The target is a bacterial N-formylglutamate amidohydrolase, an enzyme of histidine breakdown. The site is made mostly of loops, where arginines and lysines lie beside tyrosines, prolines and exposed backbone.

Target sequence: MDAVVLSCEHGGNHVPPKYRDSFRDAEQVLASHRGWDPGSLEVAQAFQRSTGAPLVSSTVTRLLVELNRSEGHANHFSQYTRDLPAETKRTINDQYYSPHRAAVQEAVERVRASGKRVIHLALHSFTPELDGEIRTAEIGLLYDPGRPGEKKFCAAWRTRLIALHANMRVRLNYPYLGKADGLTTSLRKKYSDAQYVGIELEVNQRLVTQDDAWQALIADLAQTFLTGVRPAVG

Starting 72-residue minibinder: DFDFDDFDFAEYDDPGEMLRELRRRLRREYRRLRRNTGNRRLIRRFERNARRILRYGERVARYMRNGDYPRY

Predicted starting complex, target first:
């Protein structure tokens, strides 16, 4: 028996008013893929509607503090915030970082305490080009292959997606590794394979549009995911 | 082409093993493609995609050796 928890770490590029001076000349960067994951919140909300699951989301720019990196990681604070006073950085963590991480862990713990396995899906998007490298896959499924529950879930999800979209490129642990430092890795340290399946969905930002093709893709992602959570008999 | 899309870059603990298996699989798919088509446009597309996948594999190998892995 599975229950779903959804999270979205980079759903917007909002700068809280008290930190606006740190971002005075950053308007273009804030709007870019460096400031947030375009499309990711829209996908997360569609998954919430389809699954009825709790969604923990943030619309604060990743440039204030990176919710998908542990404290002490070099990329935890951006170039706009890393040189702020230590007390200010602690306040940013207390107001934005720790509450998001705690809310996700609390939702996961509620499912664990009920005796169900958690399927935690974190919704992300990635830029089609980074540092001169073109990234052609449409979908990445990021997980830890040392956890059989995650491996089985992602392999089956990929199969269902390709059955619906024969030409769609769905890659495993691309464009990043699911076992690298991040929110799902931190939760794997606290929960066994039997208790917790943590997956990041990465959608290529090239696909994020305002048309029917994008809406159909979102619907298909949610449908094929949900089939894996509570597989129908037969 | 579809065979290497199911390659799991995180399955390996050793970066040298990961790259060797990636290259071996890409060479196998290249030979299969060449046997089944003379279409030079398809062959060049495979070659471009293979180079991109190898560059990603090399980035993963650097992460495994160094522990430094920026996410963007």
């Amino acid at each position: 028996m599975d229950a779903v928890v959804l999270s979205c770490e980079h759903g917007g590029n909002h700068v809280p008013p008290k930190y606006r001076d740190s971002f005075r000349d950053a308007e273009q960067v804030l709007a870019s893929h460096r400031g947030w994951d375009p499309g990711s919140l829209e996908v997360a909300q569609a998954f919430q509607r389809s699954t009825g699951a709790p969604l923990v989301s943030s619309t604060v720019t990743r440039l204030l503090v990176e919710l998908n990196r542990s404290e002490g990681h070099a990329n935890h604070f951006s170039q706009y915030t890393r040189d702020l006073p230590a007390e200010t950085k602690r306040t940013i963590n207390d107001q934005y970082y720790s509450p998001h991480r705690a809310a996700v862990q609390e939702a996961v713990e509620r499912v664990r305490a009920s005796g169900k396995r958690v399927i935690h899906l974190a919704l992300h998007s990635f830029t089609p080009e980074l540092d001169g490298e073109i990234r052609t896959a449409e979908i990445g499924l990021l997980y830890d292959p040392g956890r059989p529950g995650e491996k089985k879930f992602c392999a089956a999800w990929r199969t269902r997606l390709i059955a619906l979209h024969a030409n769609m490129r769905v890659r495993l642990n691309y464009p990043y590794l699911g076992k690298a430092d991040g929110l799902t890795t931190s939760l794997r340290k606290k929960y066994s394979d039997a208790q917790y399946v943590g997956i990041e969905l990465e959608v290529n930002q090239r696909l994020v549009t305002q048309d029917d093709a994008w809406q159909a893709l979102i619907a298909d992602l949610a449908q094929t995911f949900l089939t894996g959570v509570r597989p129908a008999v037969g | 082409d579809f065979d290497f899309d199911d390659f799991d870059f995180a399955e390996y603990d050793d970066p040298g093993e990961m790259l060797r298996e990636l290259r071996r699989r890409l060479r196998r798919e290249y030979r299969r493609l060449r046997r089944n088509t003379g279409n030079r446009r398809l062959i060049r597309r495979f070659e471009r995609n293979a180079r991109r996948i190898l560059r990603y594999g090399e980035r993963v190998a650097r992460y495994m050796r160094n522990g430094d892995y920026p996410r963007y």

All structures and mutation effects here come from computational prediction, not measurement. Every mutation is in the binder, and each variant is built on, and compared with, the best design so far.

Q: What does Ala10Gly + Arg52Asn do? Loop residue Ala10 lies against target Pro145, Asn173, Leu177 and Lys179, while Arg52, in the second helix, touches target Ile134 and Thr136.

A: The modelled interaction gets stronger, and both mutations are kept. Gly10 retains just a backbone hydrogen bond to target Lys179, and Asn52 still touches target Ile134. Smaller side chains may let the binder settle more comfortably, though neither mutation is tested alone.

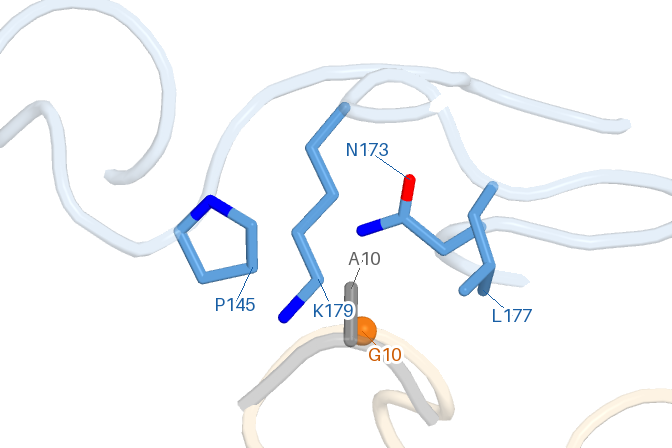
Ala10Gly, with the old side chain in gray, the new residue in orange, and target Pro145, Asn173, Leu177 and Lys179 in blue. Each close-up shows one of several predicted models, with close polar atoms joined by dashes; the description keeps to bonds found in a majority of the models.

Q: How about Phe7Leu + Arg59His? Loop residue Phe7 grazes target Leu172, and helical Arg59 forms a salt bridge with target Glu133.

A: The modelled interaction is about the same, so neither is adopted. Leu7 remains peripheral. His59 hydrogen-bonds to target Glu133 and meets target Tyr176, perhaps compensating for the lost salt bridge.

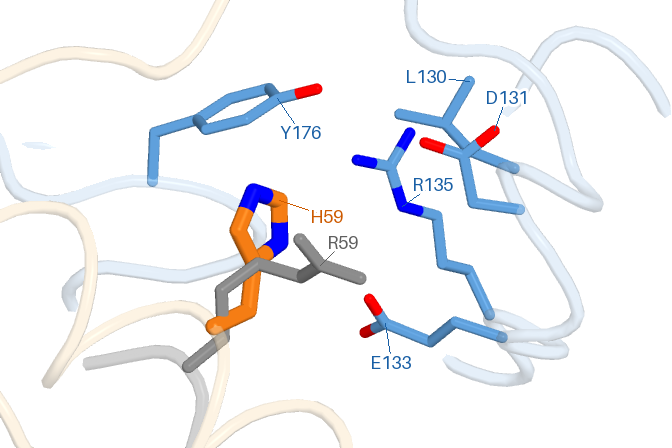
Arg59His near target Glu133, Arg135 and Tyr176.

Q: What follows from Tyr56Ile + Val60Tyr in the second helix? Tyr56 lies along target residues 173 to 176, hydrogen-bonding to their backbone, and Val60 touches target Leu177.

A: The modelled interaction gets much weaker. The binder shifts, with Ile56 making no lasting contact and Tyr60 still against target Leu177. The added bulk at 60 or a helix-unfriendly, beta-branched residue at 56 could be responsible.

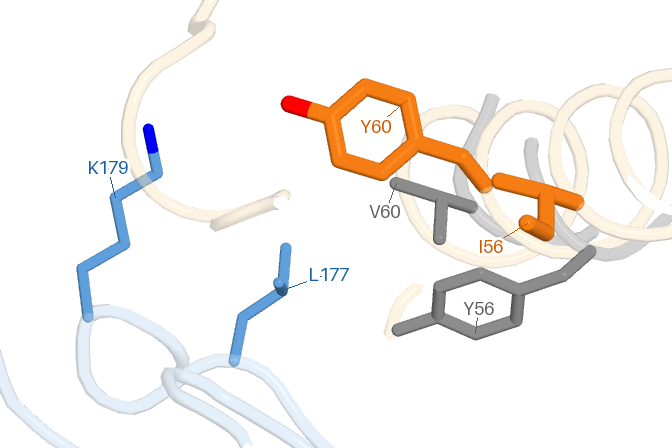
Tyr56Ile + Val60Tyr near target Leu177 and Lys179, with the old binder laid onto the new pose.

Q: And Asn49Glu + Ile53Leu, in the same helix? Asn49 hardly reaches target Thr136 and Arg169, while Ile53 rests on target Arg171.

A: This pair strengthens the modelled interaction and is carried forward. Glu49 forms salt bridges with target Arg169 and Arg171 and a hydrogen bond with target Thr136. Leu53 touches both Arg171 and Tyr174 of the target. An acid facing this positively charged strand probably helps, although the leucine may share the credit.

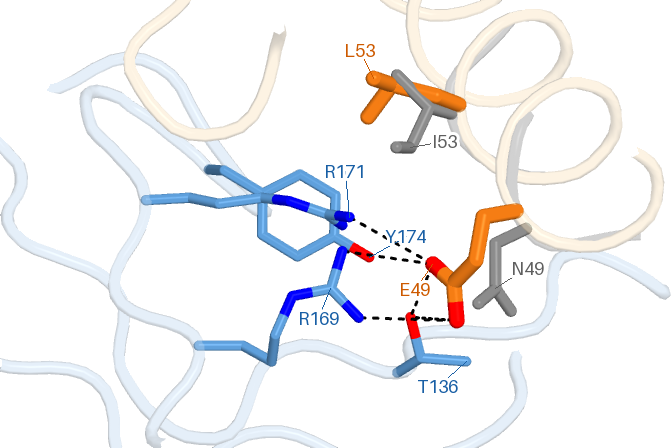
Asn49Glu + Ile53Leu with target Thr136, Arg169, Arg171 and Tyr174.

Q: What happens with Asp8Tyr + Glu11Thr in the N-terminal loop? Asp8 hydrogen-bonds to target Tyr143 and Asn173, and Glu11 pairs with target Lys151.

A: The result is a far weaker modelled interaction. Tyr8 touches target Leu172 and Thr11 touches target Pro145, but the hydrogen bonds and salt bridge are gone. Simple packing seems a poor substitute for them.

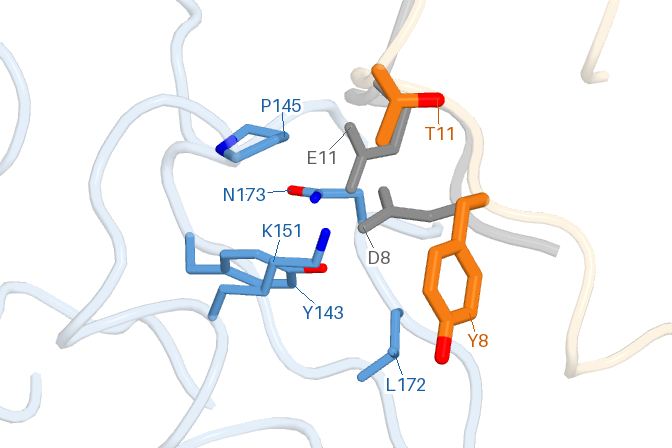
Asp8Tyr + Glu11Thr among target Tyr143, Pro145, Lys151, Leu172 and Asn173.

Q: What if helix charges trade places, in Arg45Glu + Glu49Arg? Arg45 sits near the like-charged target Arg169, while Glu49 bridges target Arg169 and Arg171.

A: The modelled interaction weakens. Glu45 finds no stable partner, and Arg49 brings a positive charge close to target Arg169. The binder's net charge is unchanged, which suggests that the acid's placement is what matters.

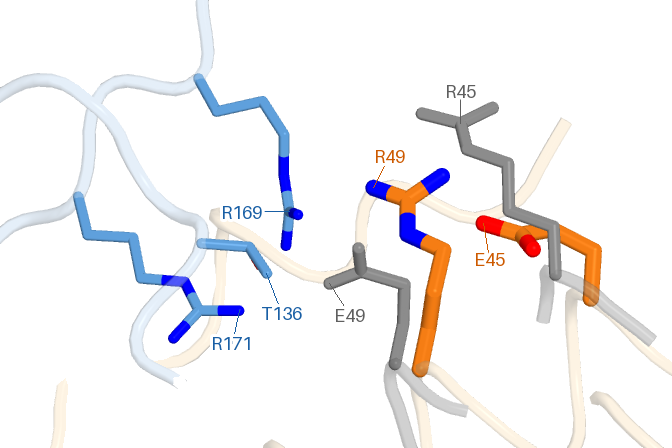
Arg45Glu + Glu49Arg with target Thr136, Arg169 and Arg171.

Q: How does Asp8Tyr + Tyr56Leu fare? Asp8 hydrogen-bonds to target Tyr143 and Asn173, and Tyr56 to the backbone of target Asn173 and Tyr176.

A: The modelled interaction becomes much weaker, and the binder cannot be placed reliably, so there are no contacts to interpret. Asp8Tyr also appears in an earlier large loss, making it a suspect without isolating it.

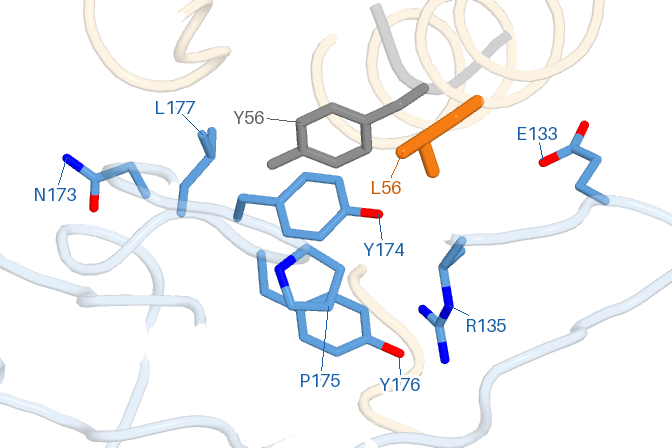
Tyr56Leu with target Asn173, Tyr174, Pro175 and Tyr176.

Q: What comes of the loop mutations Phe9Val + Gly10Trp? Phe9 brushes target Leu172, Asn173 and Leu177, and the Gly10 backbone bonds to target Lys179.

A: They weaken the modelled interaction greatly. Val9 has no steady partner, Trp10 meets target Asn173 and Leu177, and the binder moves. Binder residues 10, 12 and 13 all lose their bonds to target Lys179, possibly because the large ring displaces the loop.

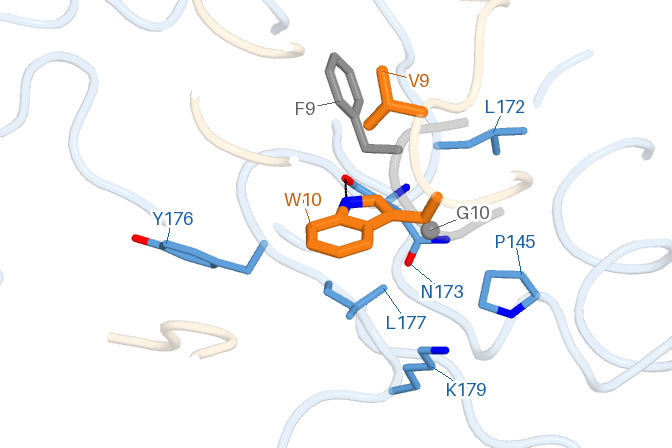
Phe9Val + Gly10Trp near target Leu172, Asn173, Leu177 and Lys179.

Q: What about Asp8Leu + Gly10Leu? Asp8 bonds to target Tyr143 and Asn173, and Gly10 to target Lys179.

A: Here the modelled interaction is much weaker. Leu8 scarcely reaches the target, and its side chain cannot hydrogen-bond. Leu10 lies against target Pro145, Leu177 and Lys179, but the loop loses backbone bonds to that lysine and its salt bridge to target Lys151. The hydrophobic contact apparently does not repay these losses.

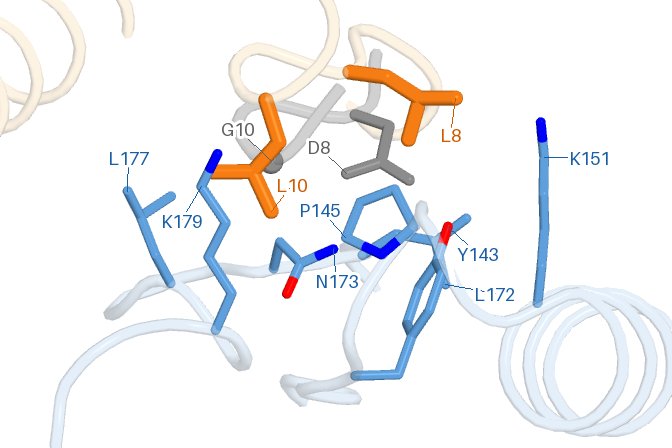
Asp8Leu + Gly10Leu with target Tyr143, Pro145, Lys151, Leu177 and Lys179.

Q: What is the effect of Glu11Met + Glu49Tyr? Glu11 pairs with target Lys151, and Glu49 with target Arg169 and Arg171.

A: A weaker modelled interaction results. Met11 rests against target Pro145 and Lys151, and Tyr49 hydrogen-bonds to target Arg171. These neutral residues likely suit the basic surface less well than the acids do.

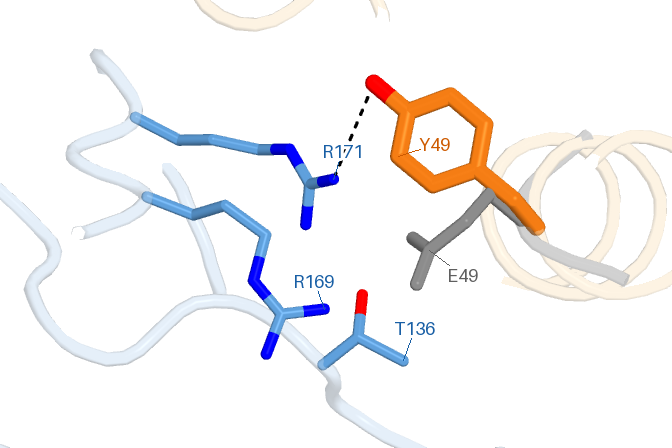
Glu49Tyr beside target Thr136, Arg169 and Arg171.

Q: Where does Asp8Asn + Gly10Pro lead? Asp8 bonds through its side chain to target Tyr143 and Asn173, and Gly10 through its backbone to target Lys179.

A: The modelled interaction gets far weaker. Asn8 preserves the hydrogen bonds, but binder residues 10, 12 and 13 lose their bonds to target Lys179, even though Pro10 touches it. Proline's rigidity and missing backbone NH are plausible causes, and the lost charge at 8 may contribute.

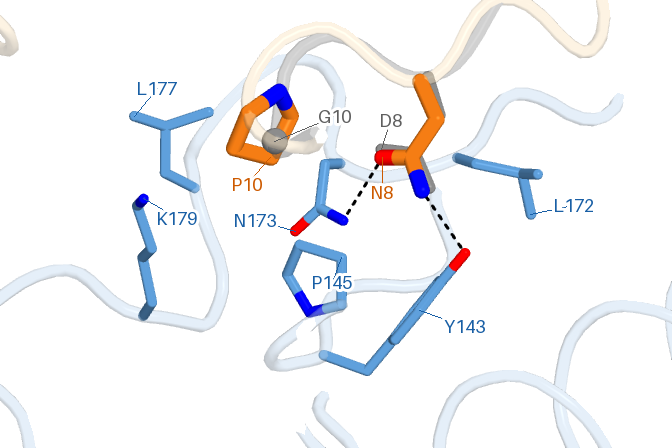
Asp8Asn + Gly10Pro near target Tyr143, Pro145, Asn173 and Lys179.

Q: And Gly10Trp + Arg71Phe? Gly10 bonds to target Lys179. Arg71, in the C-terminal loop, pairs with target Glu200 and hydrogen-bonds to the backbone of target Leu177 and Asp181.

A: The modelled interaction weakens sharply. Phe71 touches only target Tyr176, and with Trp10 the loop again loses bonds to target Lys179. Either change could explain the drop, so the value of Arg71 remains uncertain.

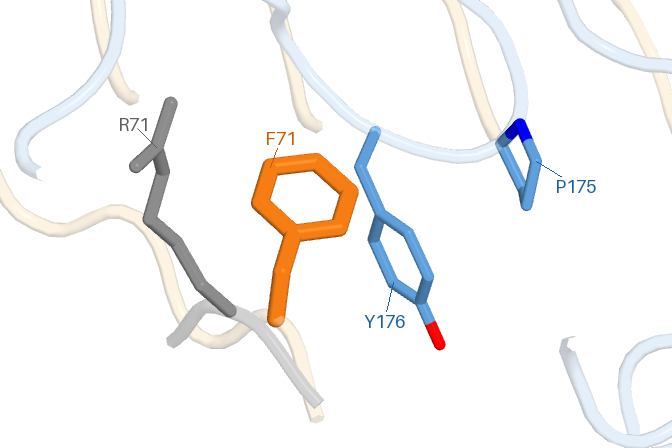
Arg71Phe near target Pro175 and Tyr176, with the old binder laid onto the new pose.

Q: What do the loop mutations Glu11Asp + Pro70Met do? Glu11 contacts target Pro145 and Lys151, while Pro70 skims target Arg69 and Tyr176.

A: They leave the modelled interaction essentially unchanged and are not kept. Asp11 maintains the salt bridge to target Lys151, and Met70 reaches target Asn75. Either acid appears to serve at 11.

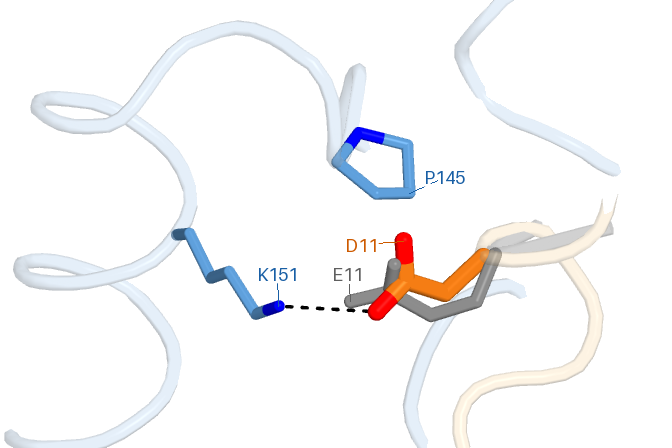
Glu11Asp with target Pro145 and Lys151.

Q: How about Asp1Met + Phe2Trp at the N-terminus? Asp1 lightly touches target Ala166, Asn167 and Arg169, and Phe2 grazes that same arginine.

A: The modelled interaction grows stronger, making this the best design so far. Met1 settles against target Ile162 and Asn167, while Trp2 has no persistent contact. Backbone hydrogen bonds also appear from binder Asp5 to target Arg158 and from binder Phe9 to target Leu172. Methionine may tether the loop on a hydrophobic spot, though its effect is not isolated.

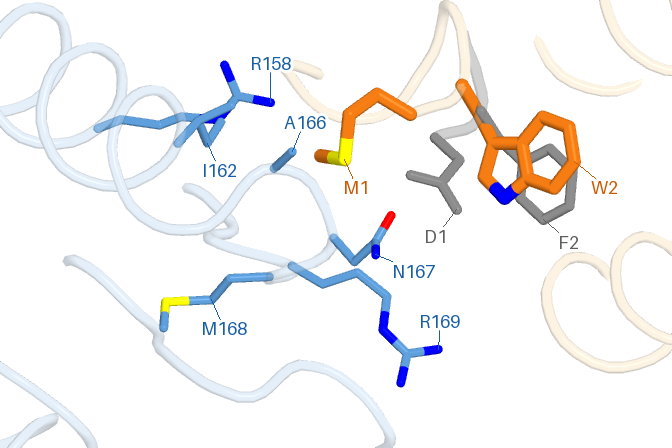
Asp1Met + Phe2Trp near target Arg158, Ile162, Asn167 and Arg169.

Q: What happens with Glu49Asp + Leu53Phe? Glu49 bonds to target Thr136 and Arg171, and Leu53, one helical turn along, leans on that arginine.

A: The modelled interaction is far weaker, with no dependable placement of the binder. Aspartate might be too short or phenylalanine too bulky, but there are no contacts to confirm either idea.

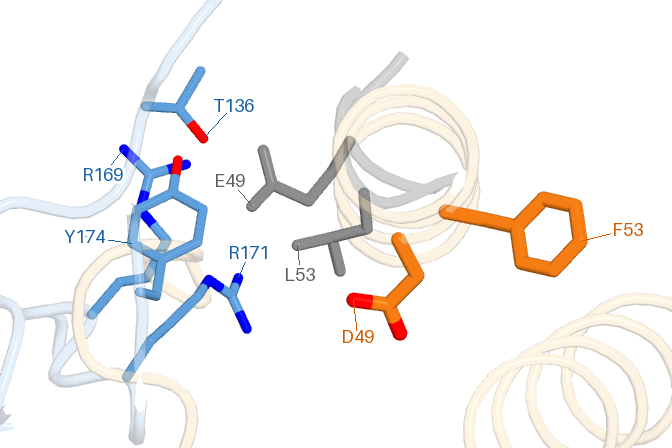
Glu49Asp + Leu53Phe laid onto the earlier design's pose, with target Thr136, Arg169, Arg171 and Tyr174.

Q: How does Arg45Gln + Tyr69Ser compare? Helical Arg45 lies near target Arg169, and the binder's loop residue Tyr69 bonds through its backbone to target Arg69.

A: The modelled interaction holds steady, and the pair is not adopted. Gln45 makes no regular contact, and Ser69 keeps the backbone bond. Neither original side chain seems to matter much.

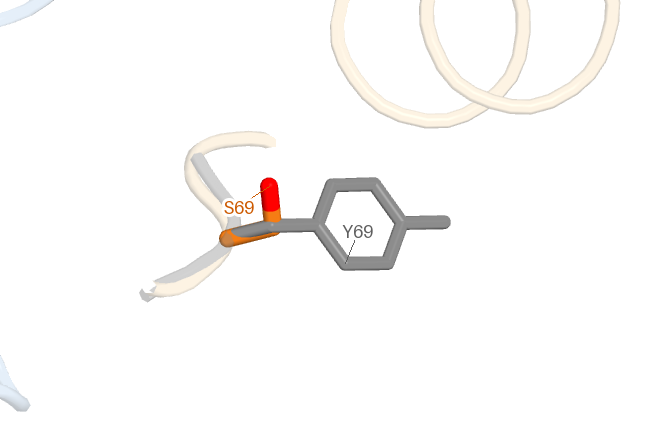
Tyr69Ser, with no target residue close enough to be drawn.

Q: What follows from Arg55Leu + Tyr56Ala in the second helix? Arg55 hydrogen-bonds to the target backbone at Asp131 and Gly132, and Tyr56 does so at Asn173, Pro175 and Tyr176.

A: Little changes in the modelled interaction, so the best design so far stands. Leu55 only brushes target Glu133, and Ala56 touches target Tyr174. New contacts elsewhere, such as binder Tyr63 with target Tyr176, may compensate, but do not clearly explain this tolerance. The earlier drops involving position 56 therefore cannot simply be blamed on losing tyrosine.

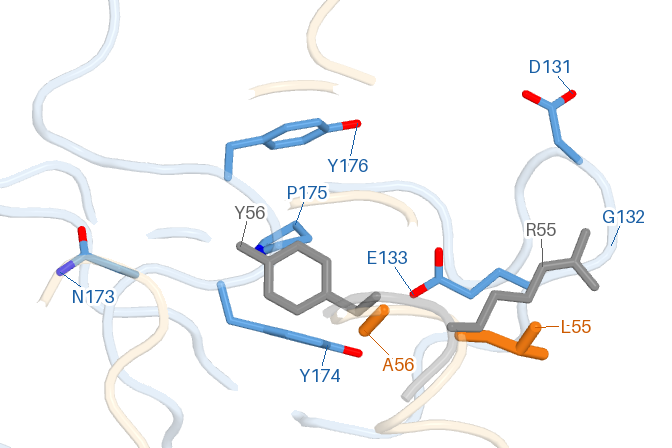
Arg55Leu + Tyr56Ala with target Asp131, Gly132, Glu133, Tyr174 and Tyr176.

The best design overall carries Asp1Met + Phe2Trp + Ala10Gly + Asn49Glu + Arg52Asn + Ile53Leu. Its modelled interaction is much stronger than the starting design's, and its interface is confidently predicted.

Final sequence: MWDFDDFDFGEYDDPGEMLRELRRRLRREYRRLRRNTGNRRLIRRFEREARNLLRYGERVARYMRNGDYPRY

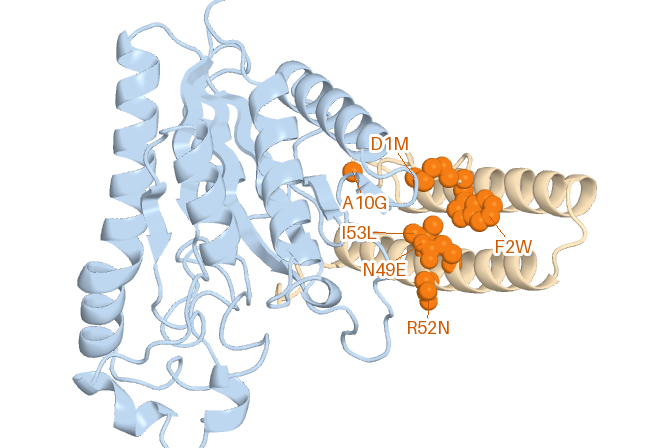
The whole final complex, with the target pale blue, the binder pale orange and side chains that differ from the start as orange spheres.

Q: What does this target want from a binder?

A: Because the mutations come in pairs, single-position preferences are inferences. The predictions favor well-placed acids: binder Asp8 against target Tyr143 and Asn173, glutamate or aspartate at 11 against target Lys151, and Glu49 against target Thr136 and Arg171, with binder Leu53 alongside. They also favor glycine at 10, where the loop bonds to target Lys179, and Met1 near target Ile162, introduced together with binder Trp2. Binder Arg71, paired with target Glu200, is prudent to keep, while positions 7, 45, 55, 59, 69 and 70 tolerate some change, as does 56 with alanine.

The predictions disfavor bulky residues or proline at 10, tyrosine or leucine at 8, and removing the negative charge at 11 or 49. Large aromatics at 53 or 60 also accompany much weaker modelled interactions.